# Mutating a nanobody against a BON domain-containing protein

Target, a BON domain-containing protein from Chloroflexota (possibly one domain of it): MIETKTTQSDIDIQAALRQVLTSAEYAPLTHDRRHVEIAVQDGVVTVSGHVKTPQTVLYLRNRAATIPGVKAVQIENLFDDETIRREVGKVIPYGVQVRVEYGTVILTGQIPQDTSVEELVKRVALVPGVHRVITTF

Starting nanobody, numbered sequentially and not by an antibody scheme: QVQLQESGGGLVQAGGSLRLSCAGSGRLSDYAGLAWFRQAPGKEREFVSSIDNIYGITVYRDSVKGRFTIARDNAANAVYLQMNSLKPEDTAVYYCAALGRRSGRAYWGQGTQVTVSS

Predicted structure:
């Protein structure tokens, strides 16, 4: 009895979170989970990587907070493609189209005559969560 | 710090219905979300359902989907769990939880017993 603790170890927390990632509770995780990484240290859960929507970011943060032994959940390095797409849209010129796949930004369409592709790619790469930029022009 | 109190538990025959209520001492809409968990004797506490306060997304444990409905009532400052088509395996203590917006913590109620007889 005394050796039965009321707190879970970091190993138990990580196992429970892996079950959440693989469960049928939340359908968007079926595809997103392989782009998500989880670390646990002293009851602090860090969720990192990429998902498609901000709803999934919130789901993961909230669900992790309910696991016994969790003291805090950190998500500053968990990004969603919908937010990335909107932020990229603020820094691209008219005529350029954006698709985002788990932090890879794909730029297509036509650029204005005076636009440096190199400077555009650098600008897009500064958007939080962008880890690669691909252009067709 | 919210104080949560569950109510509405009891004894019901299989196939019956119960509605659980959870009242908070503070405004429940100020939290990121609300959830129900349950714990049967000798088992670990398990997730039942949640509703987030930002997008209104509901999530259900697979074994209760279609039978249970989570709903929030801002005017009553309460969250409910409507449980239909109850089965003996639904027998457990049911806990309400509020999910901190910035803290990353969950705040738990005291629990209410649900017993489903065959």
């Amino acid at each position: 009895m005394i050796e039965t603790k009321t707190t879970q170890s970091d190993i138990d927390i990580q196992a429970a979170l892996r079950q959440v990632l693989t469960s049928a509770e939340y359908a968007p995780l079926t595809h997103d989970r392989r782009h998500v990484e989880i670390a646990v240290q002293d009851g602090v859960v860090t969720v990192s990587g990429h998902v498609k929507t901000p709803q999934t970011v919130l789901y993961l943060r909230n669900r992790a907070a309910t696991i016994p032994g969790v003291k805090a959940v950190q998500i500053e390095n968990l990004f969603d493609d919908e937010t990335i797409r909107r932020e990229v849209g603020k820094v691209i010129p008219y005529g350029v189209q954006v698709r985002v796949e788990y932090g890879t930004v794909i730029l297509t369409g036509q650029i204005p005559q005076d636009t440096s592709v190199e400077e555009l790619v650098k600008r897009v790469a500064l958007v939080p969560g962008v880890h690669r930029v691909i252009t067709t022009f | 710090q919210v104080q949560l109190q569950e109510s509405g538990g009891g004894l019901v025959q299989a196939g019956g219905s119960l509605r659980l209520s959870c009242a908070g001492s503070g405004r429940l809409s100020d939290y990121a979300g609300l959830a129900w968990f349950r714990q049967a004797p000798g088992k670990e506490r398990e997730f039942v359902s949640s509703i987030d306060n930002i997008y209104g997304i509901t999530v259900y444990r697979d074994s209760v989907k279609g039978r249970f409905t989570i709903a929030r009532d801002n005017a009553a400052n309460a969250v409910y769990l409507q449980m239909n088509s109850l089965k003996p395996e639904d027998t457990a203590v049911y806990y309400c939880a509020a999910l901190g917006r910035r803290s990353g913590r969950a705040y738990w109620g005291q629990g209410t017993q649900v017993t489903v007889s065959s």

Every structure and every effect on binding described here is predicted by computation, not measured.

1. G100W replaces a glycine in the binder's CDR3. The starting design, our first parent sequence, has no reliable placement on the target, so G100 has no known partners. Note that G100W weakens predicted affinity. The variant cannot be placed either, so contacts offer no explanation, and the parent sequence stays.

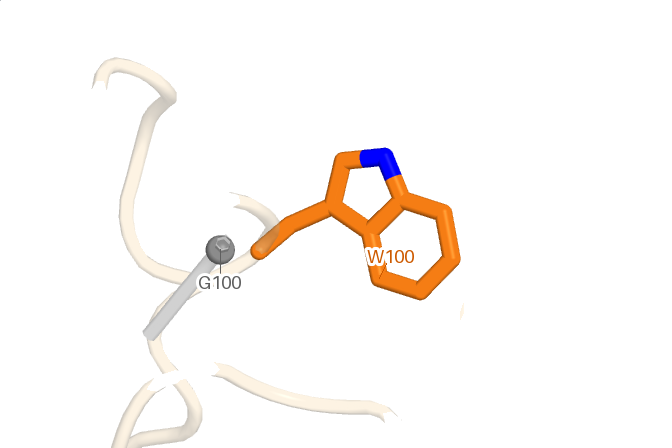
G100W, with no target residue near enough to draw; in the close-ups, the old side chain is gray, the new one orange and target residues blue. Dashes in these pictures mark polar contacts in a single prediction; the text counts only contacts that most of the models share.

2. V59F enlarges a hydrophobic side chain in CDR2, whose contacts are likewise unknown. In the V59F variant, predicted recognition of the target is poorer than in the parent sequence. The binding mode remains uncertain, leaving no structural reason for the loss. V59 is kept.

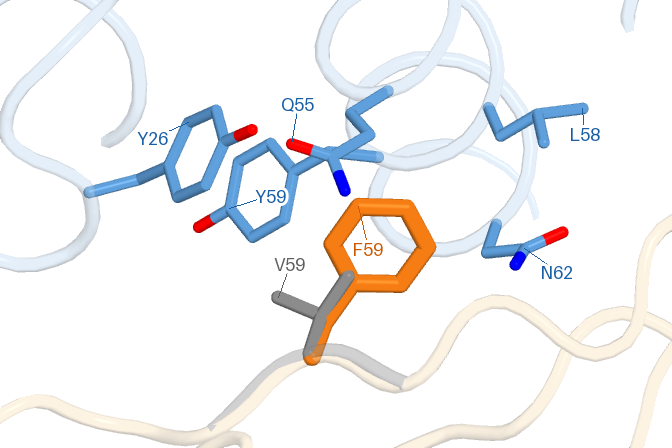
V59F with target Y26, Q55, L58, Y59 and N62, the parent overlaid on the variant's pose.

3. G104D puts a negative charge in place of another CDR3 glycine with no assignable contacts. With G104D, modelled binding comes out weaker than for the parent sequence. Again no dependable complex forms. Glycine allows backbone shapes that other residues resist, so lost flexibility is one possible cause. The mutation is dropped.

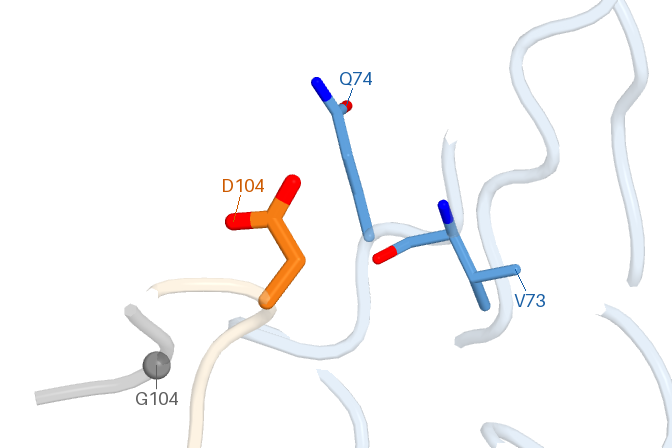
G104D with target V73 and Q74, the parent overlaid on the variant's pose.

4. S103R exchanges a small CDR3 serine, also without known partners, for a long, positively charged arginine. If S103R goes ahead, the parent sequence is expected to be roughly matched as a binder. R103 grazes target K71, A72, V73 and Q74, but such light contact apparently adds little. The parent sequence is unchanged.

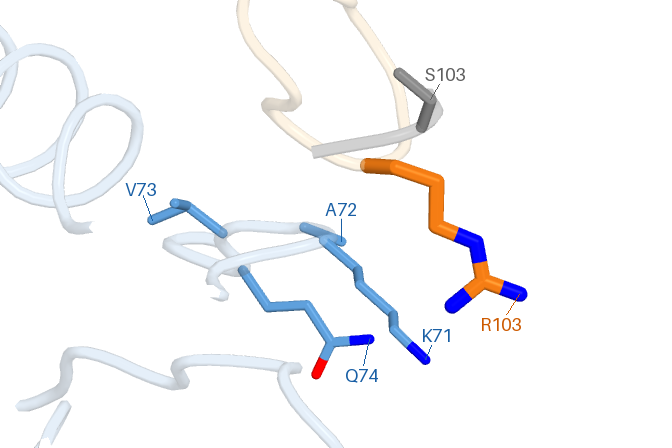
S103R with target K71, A72, V73 and Q74, the parent overlaid on the variant's pose.

5. S103Y tries an aromatic ring in place of the same serine. When you put S103Y into the binder, predicted affinity falls. Y103 has no trustworthy position on the target, so we can only suspect that the ring is too bulky. S103 stays.

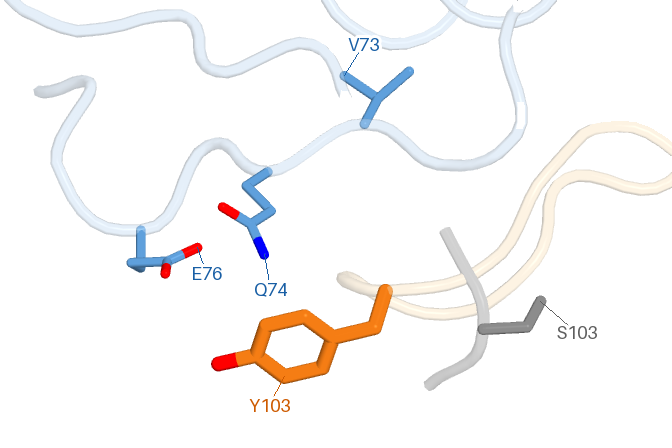
S103Y with target V73, Q74 and E76, the parent overlaid on the variant's pose.

6. L99F swaps a CDR3 leucine, whose contacts are undefined, for phenylalanine. Note that L99F improves predicted affinity for the target. The binder now settles into a defined position, with F99 resting against N62, A65 and T66 on a target helix. A flat, nonpolar ring probably covers these short side chains better than leucine does, giving the loop an anchor. The L99F variant becomes the parent sequence.

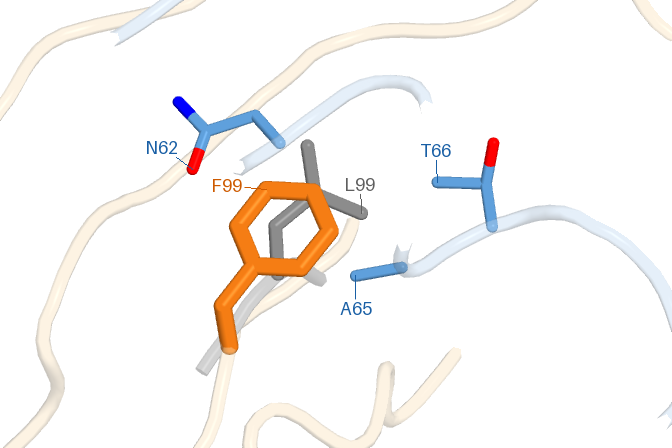
L99F with target N62, A65 and T66.

7. S103R is now tested alongside F99. In this parent sequence, S103 lightly brushes target K71 and the strand residues A72 and V73. In the S103R variant, predicted recognition is far poorer than in the parent, and the defined binding mode disappears. Arginine may be too long to fit beside the strand, or be repelled by target K71. The same mutation was about neutral in variant 4, perhaps because that parent had no settled interface to disturb. It is not carried forward.

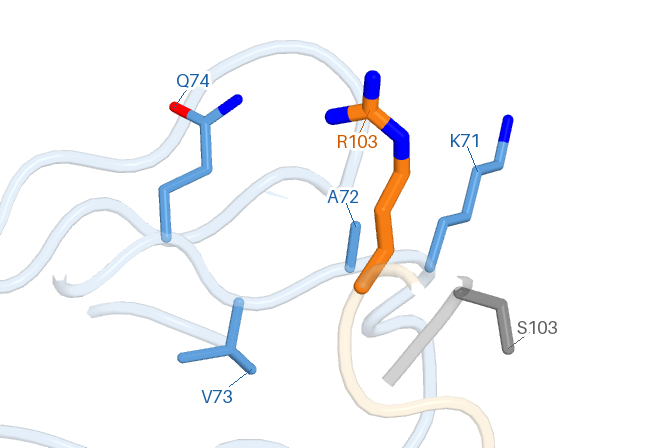
S103R with target K71, A72, V73 and Q74, the variant overlaid on the parent's pose.

8. G104T gives a branched side chain to the neighboring glycine, which makes only glancing contact with target A65. With G104T, computed binding comes out far weaker than for the parent sequence. The variant can no longer be placed with confidence. Since both aspartate and threonine do worse here, the loop probably needs glycine's small size or its backbone freedom. G104 is retained.

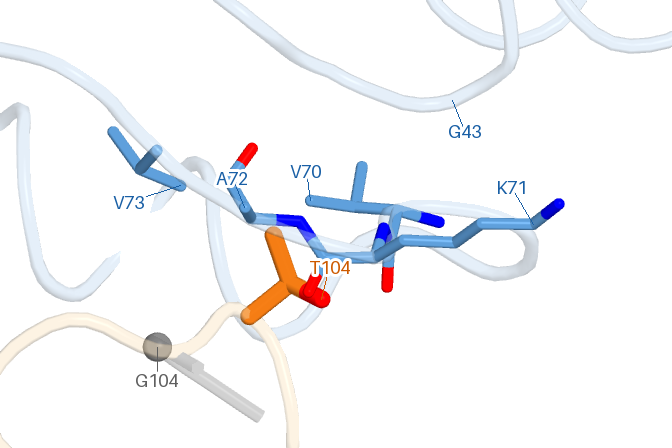
G104T with target G43, V70, K71, A72 and V73, the variant overlaid on the parent's pose.

9. S103T adds a methyl group to the serine that skims target K71, A72 and V73. If S103T goes ahead, the parent sequence is predicted to be outperformed by a wide margin. T103 sits against target A72, and its backbone hydrogen-bonds to the backbone of target V73. Threonine branches close to the main chain and favors an extended conformation, so it plausibly lines the loop up with the target strand while its methyl meets the alanine. The parent sequence is now L99F/S103T.

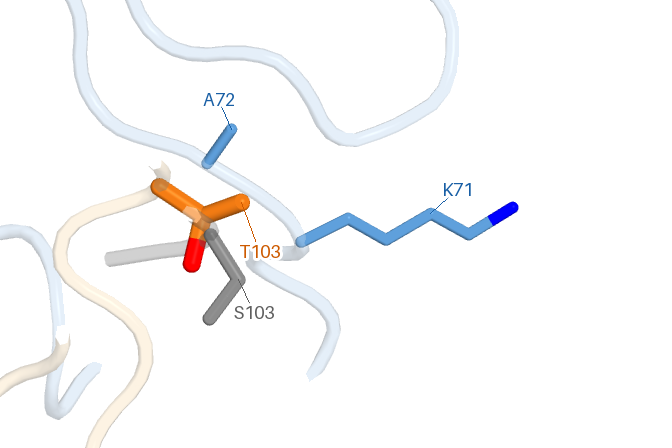
S103T with target K71 and A72.

10. G33S adds a small polar side chain in CDR1, where the glycine just reaches target R61. When you put G33S into the binder, predicted affinity rises sharply. S33 forms a hydrogen bond with target N62, and the surrounding interface shifts. Binder S50 gains its own hydrogen bond to N62, and both S50 and binder V59 come to lie against target L58. Meanwhile, binder F37 loses its packing with target R63, and binder I57 its packing with L58.

An asparagine amide can both donate and accept hydrogen bonds, so serine hydroxyls suit it well. The gain likely reflects the new bonds and the reseating of CDR2 together. The parent sequence becomes G33S/L99F/S103T.

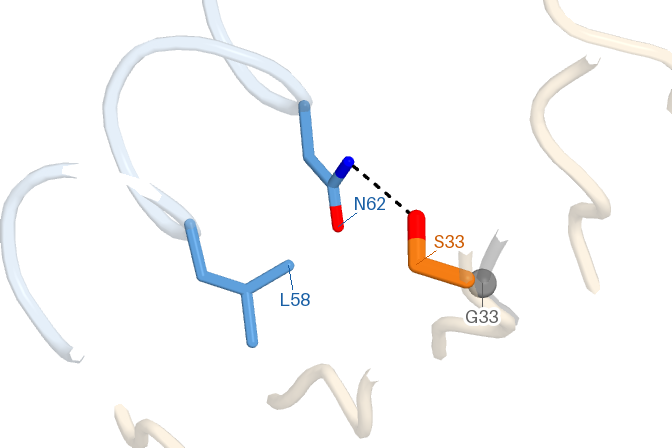
G33S with target L58 and N62.

11. T58S removes a methyl group from a CDR2 threonine that has only marginal contact with target Q55. Note that T58S leaves predicted affinity about as it is. S58 touches Q55 just as lightly, which suggests that the methyl contributes little to the interface. The parent sequence keeps T58.

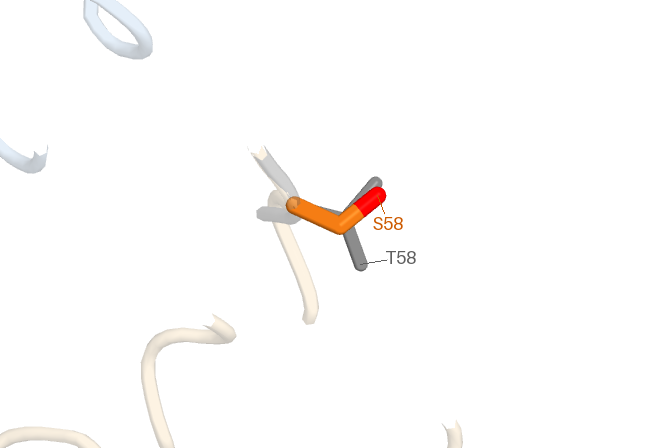
T58S, with no target residue near enough to draw.

12. A35E places a longer, acidic side chain in CDR1, where the alanine grazes target N62. In the A35E variant, predicted recognition is far poorer than in the parent sequence. No reliable complex remains. Target N62 is already attended by binder S33, S50 and F99, so a glutamate may crowd this group and bury a charge without a partner. A35 stays.

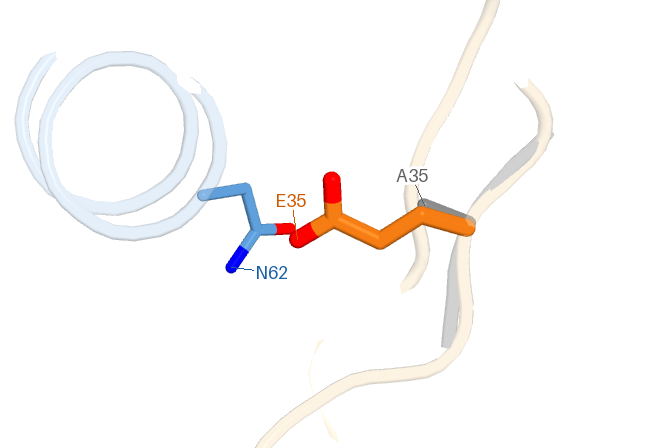
A35E with target N62, the variant overlaid on the parent's pose.

13. F99Y adds a hydroxyl to the CDR3 ring that lies against target N62, A65 and T66. With F99Y, modelled binding comes out much weaker than for the parent sequence. That single addition costs the binder its defined placement. The hydroxyl may lack room, or may give up water without finding a hydrogen bond in return. Taken with the leucine result, this suggests that the site prefers a ring that is entirely nonpolar. F99 is kept.

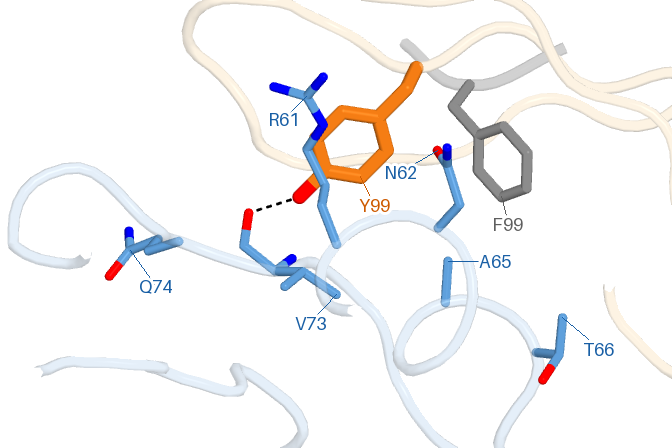
F99Y with target R61, N62, A65, T66, V73 and Q74.

14. T103L substitutes a larger, purely hydrophobic residue for the threonine that contacts target A72 and pairs with the backbone of target V73. If T103L goes ahead, the parent sequence is expected to be by far the better binder. L103 preserves the backbone hydrogen bond but loses the close fit with A72. Farther away, binder S50 no longer rests against target L58, nor binder D62 against target Y26.

Leucine's bulk may nudge the whole nanobody out of position. Across serine, arginine, tyrosine, leucine and threonine, the likeliest lesson is that a compact, branched shape matters more here than size or hydrophobicity. T103 remains.

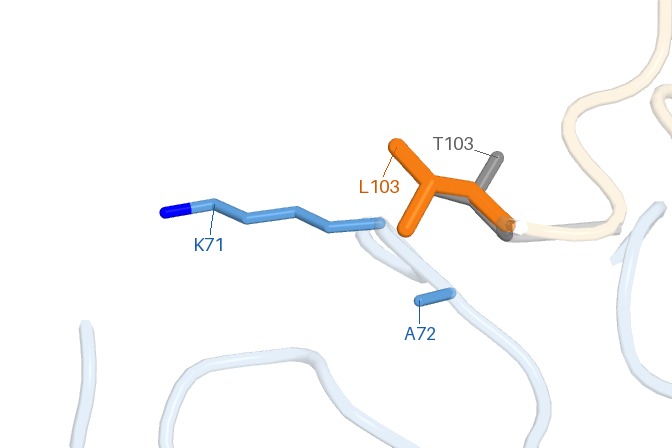
T103L with target K71 and A72.

15. A32P introduces a rigid proline in CDR1, where the alanine brushes target R61. When you put A32P into the binder, predicted affinity falls steeply. P32 makes no lasting contact with the target. Binder F37 regains its packing with target R63, but binder S50 loses both its contact with target L58 and its hydrogen bond to target N62. Proline may reshape the backbone next to S33, partly undoing the arrangement that came with G33S. The mutation is dropped.

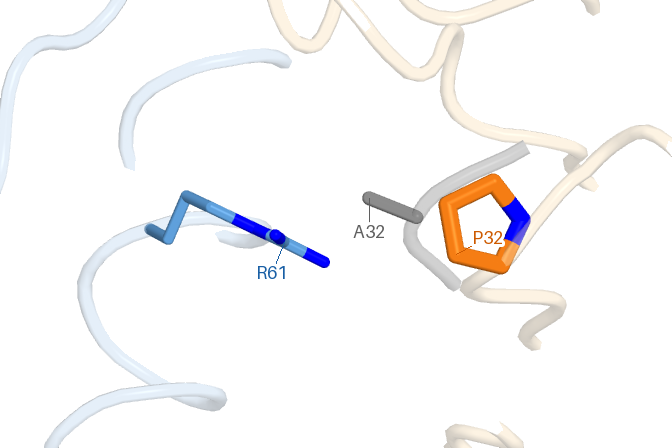
A32P with target R61.

16. S33H replaces the CDR1 serine that hydrogen-bonds to target N62 with histidine. Note that S33H greatly weakens predicted affinity. The variant has no dependable binding mode. Histidine can also form hydrogen bonds, but its ring probably needs more space than the target helix leaves. Glycine offers no side-chain partner for N62, whereas serine seems to supply one at the right length. S33 is retained.

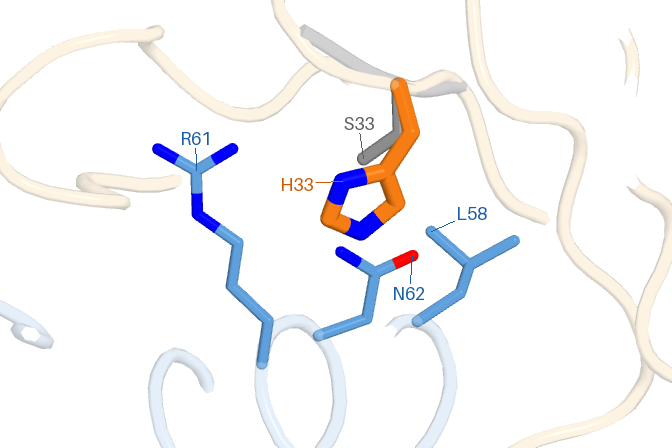
S33H with target L58, R61 and N62, the variant overlaid on the parent's pose.

17. D52G removes the side chain of a CDR2 aspartate that presses against target L58. In the D52G variant, predicted recognition is far poorer than in the parent sequence. G52 only skims L58, and binder S50 loses its packing with that leucine too. Although aspartate is charged, it seems to serve here by covering the leucine and perhaps by steadying CDR2, which glycine would loosen. D52 stays.

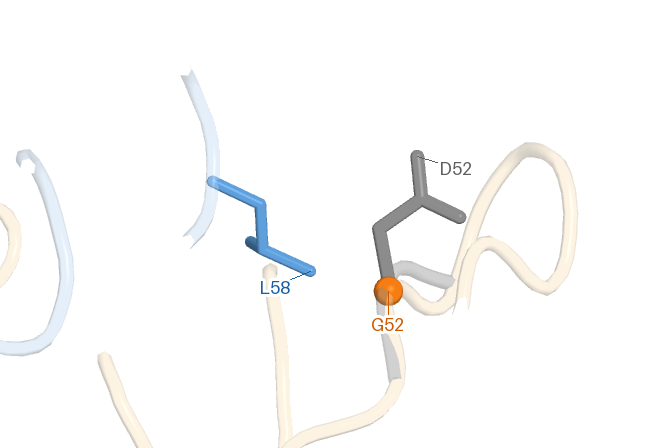
D52G with target L58.

The best design overall is G33S/L99F/S103T. It is predicted to bind far better than the starting nanobody, and its modelled interface is a confident one.

Final sequence: QVQLQESGGGLVQAGGSLRLSCAGSGRLSDYASLAWFRQAPGKEREFVSSIDNIYGITVYRDSVKGRFTIARDNAANAVYLQMNSLKPEDTAVYYCAAFGRRTGRAYWGQGTQVTVSS

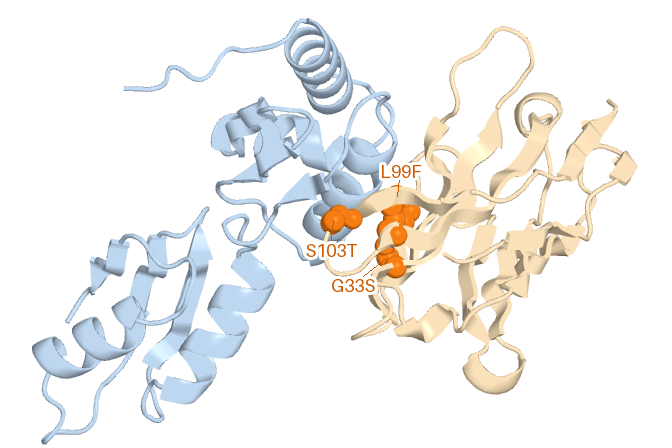
The final complex, with the target in pale blue, the binder in pale orange and the side chains that differ from the start as orange spheres.

For this target, the predictions favor a close fit along the helix that carries L58, R61, N62, A65 and T66. The binder does best with phenylalanine at 99 to cover target N62, A65 and T66, and with a small hydroxyl side chain at 33 to join binder S50 in hydrogen-bonding to N62. Binder S50, D52 and V59 surround target L58. At the neighboring target strand, the predictions favor threonine at binder position 103, which fits against A72 while its backbone pairs with V73.

Other modelled contacts broaden the interface, although most are untested by mutation. The backbones of binder G100 and R101 hydrogen-bond to target R61. Binder I57 meets target P54 and Q55, and binder V59 also reaches target Y26, Q55 and Y59. The framework supplies aromatic packing, with F37 and W108 against target T66 and F47 against target Y59. It adds polar contacts as well: binder R61 forms a salt bridge with target E25, and binder D62 hydrogen-bonds to the backbone of target E25 and A27.

The predictions argue against long or bulky residues at binder positions 33 and 103, glutamate at 35, tyrosine at 99, proline at 32 and glycine at 52. They also favor keeping glycine at 104 and, on weaker evidence from the unplaced starting design, G100 and V59. Position 58 tolerates either serine or threonine. Overall, they favor modest changes in shape that complement the target's short side chains and give N62 hydrogen-bond partners without crowding it.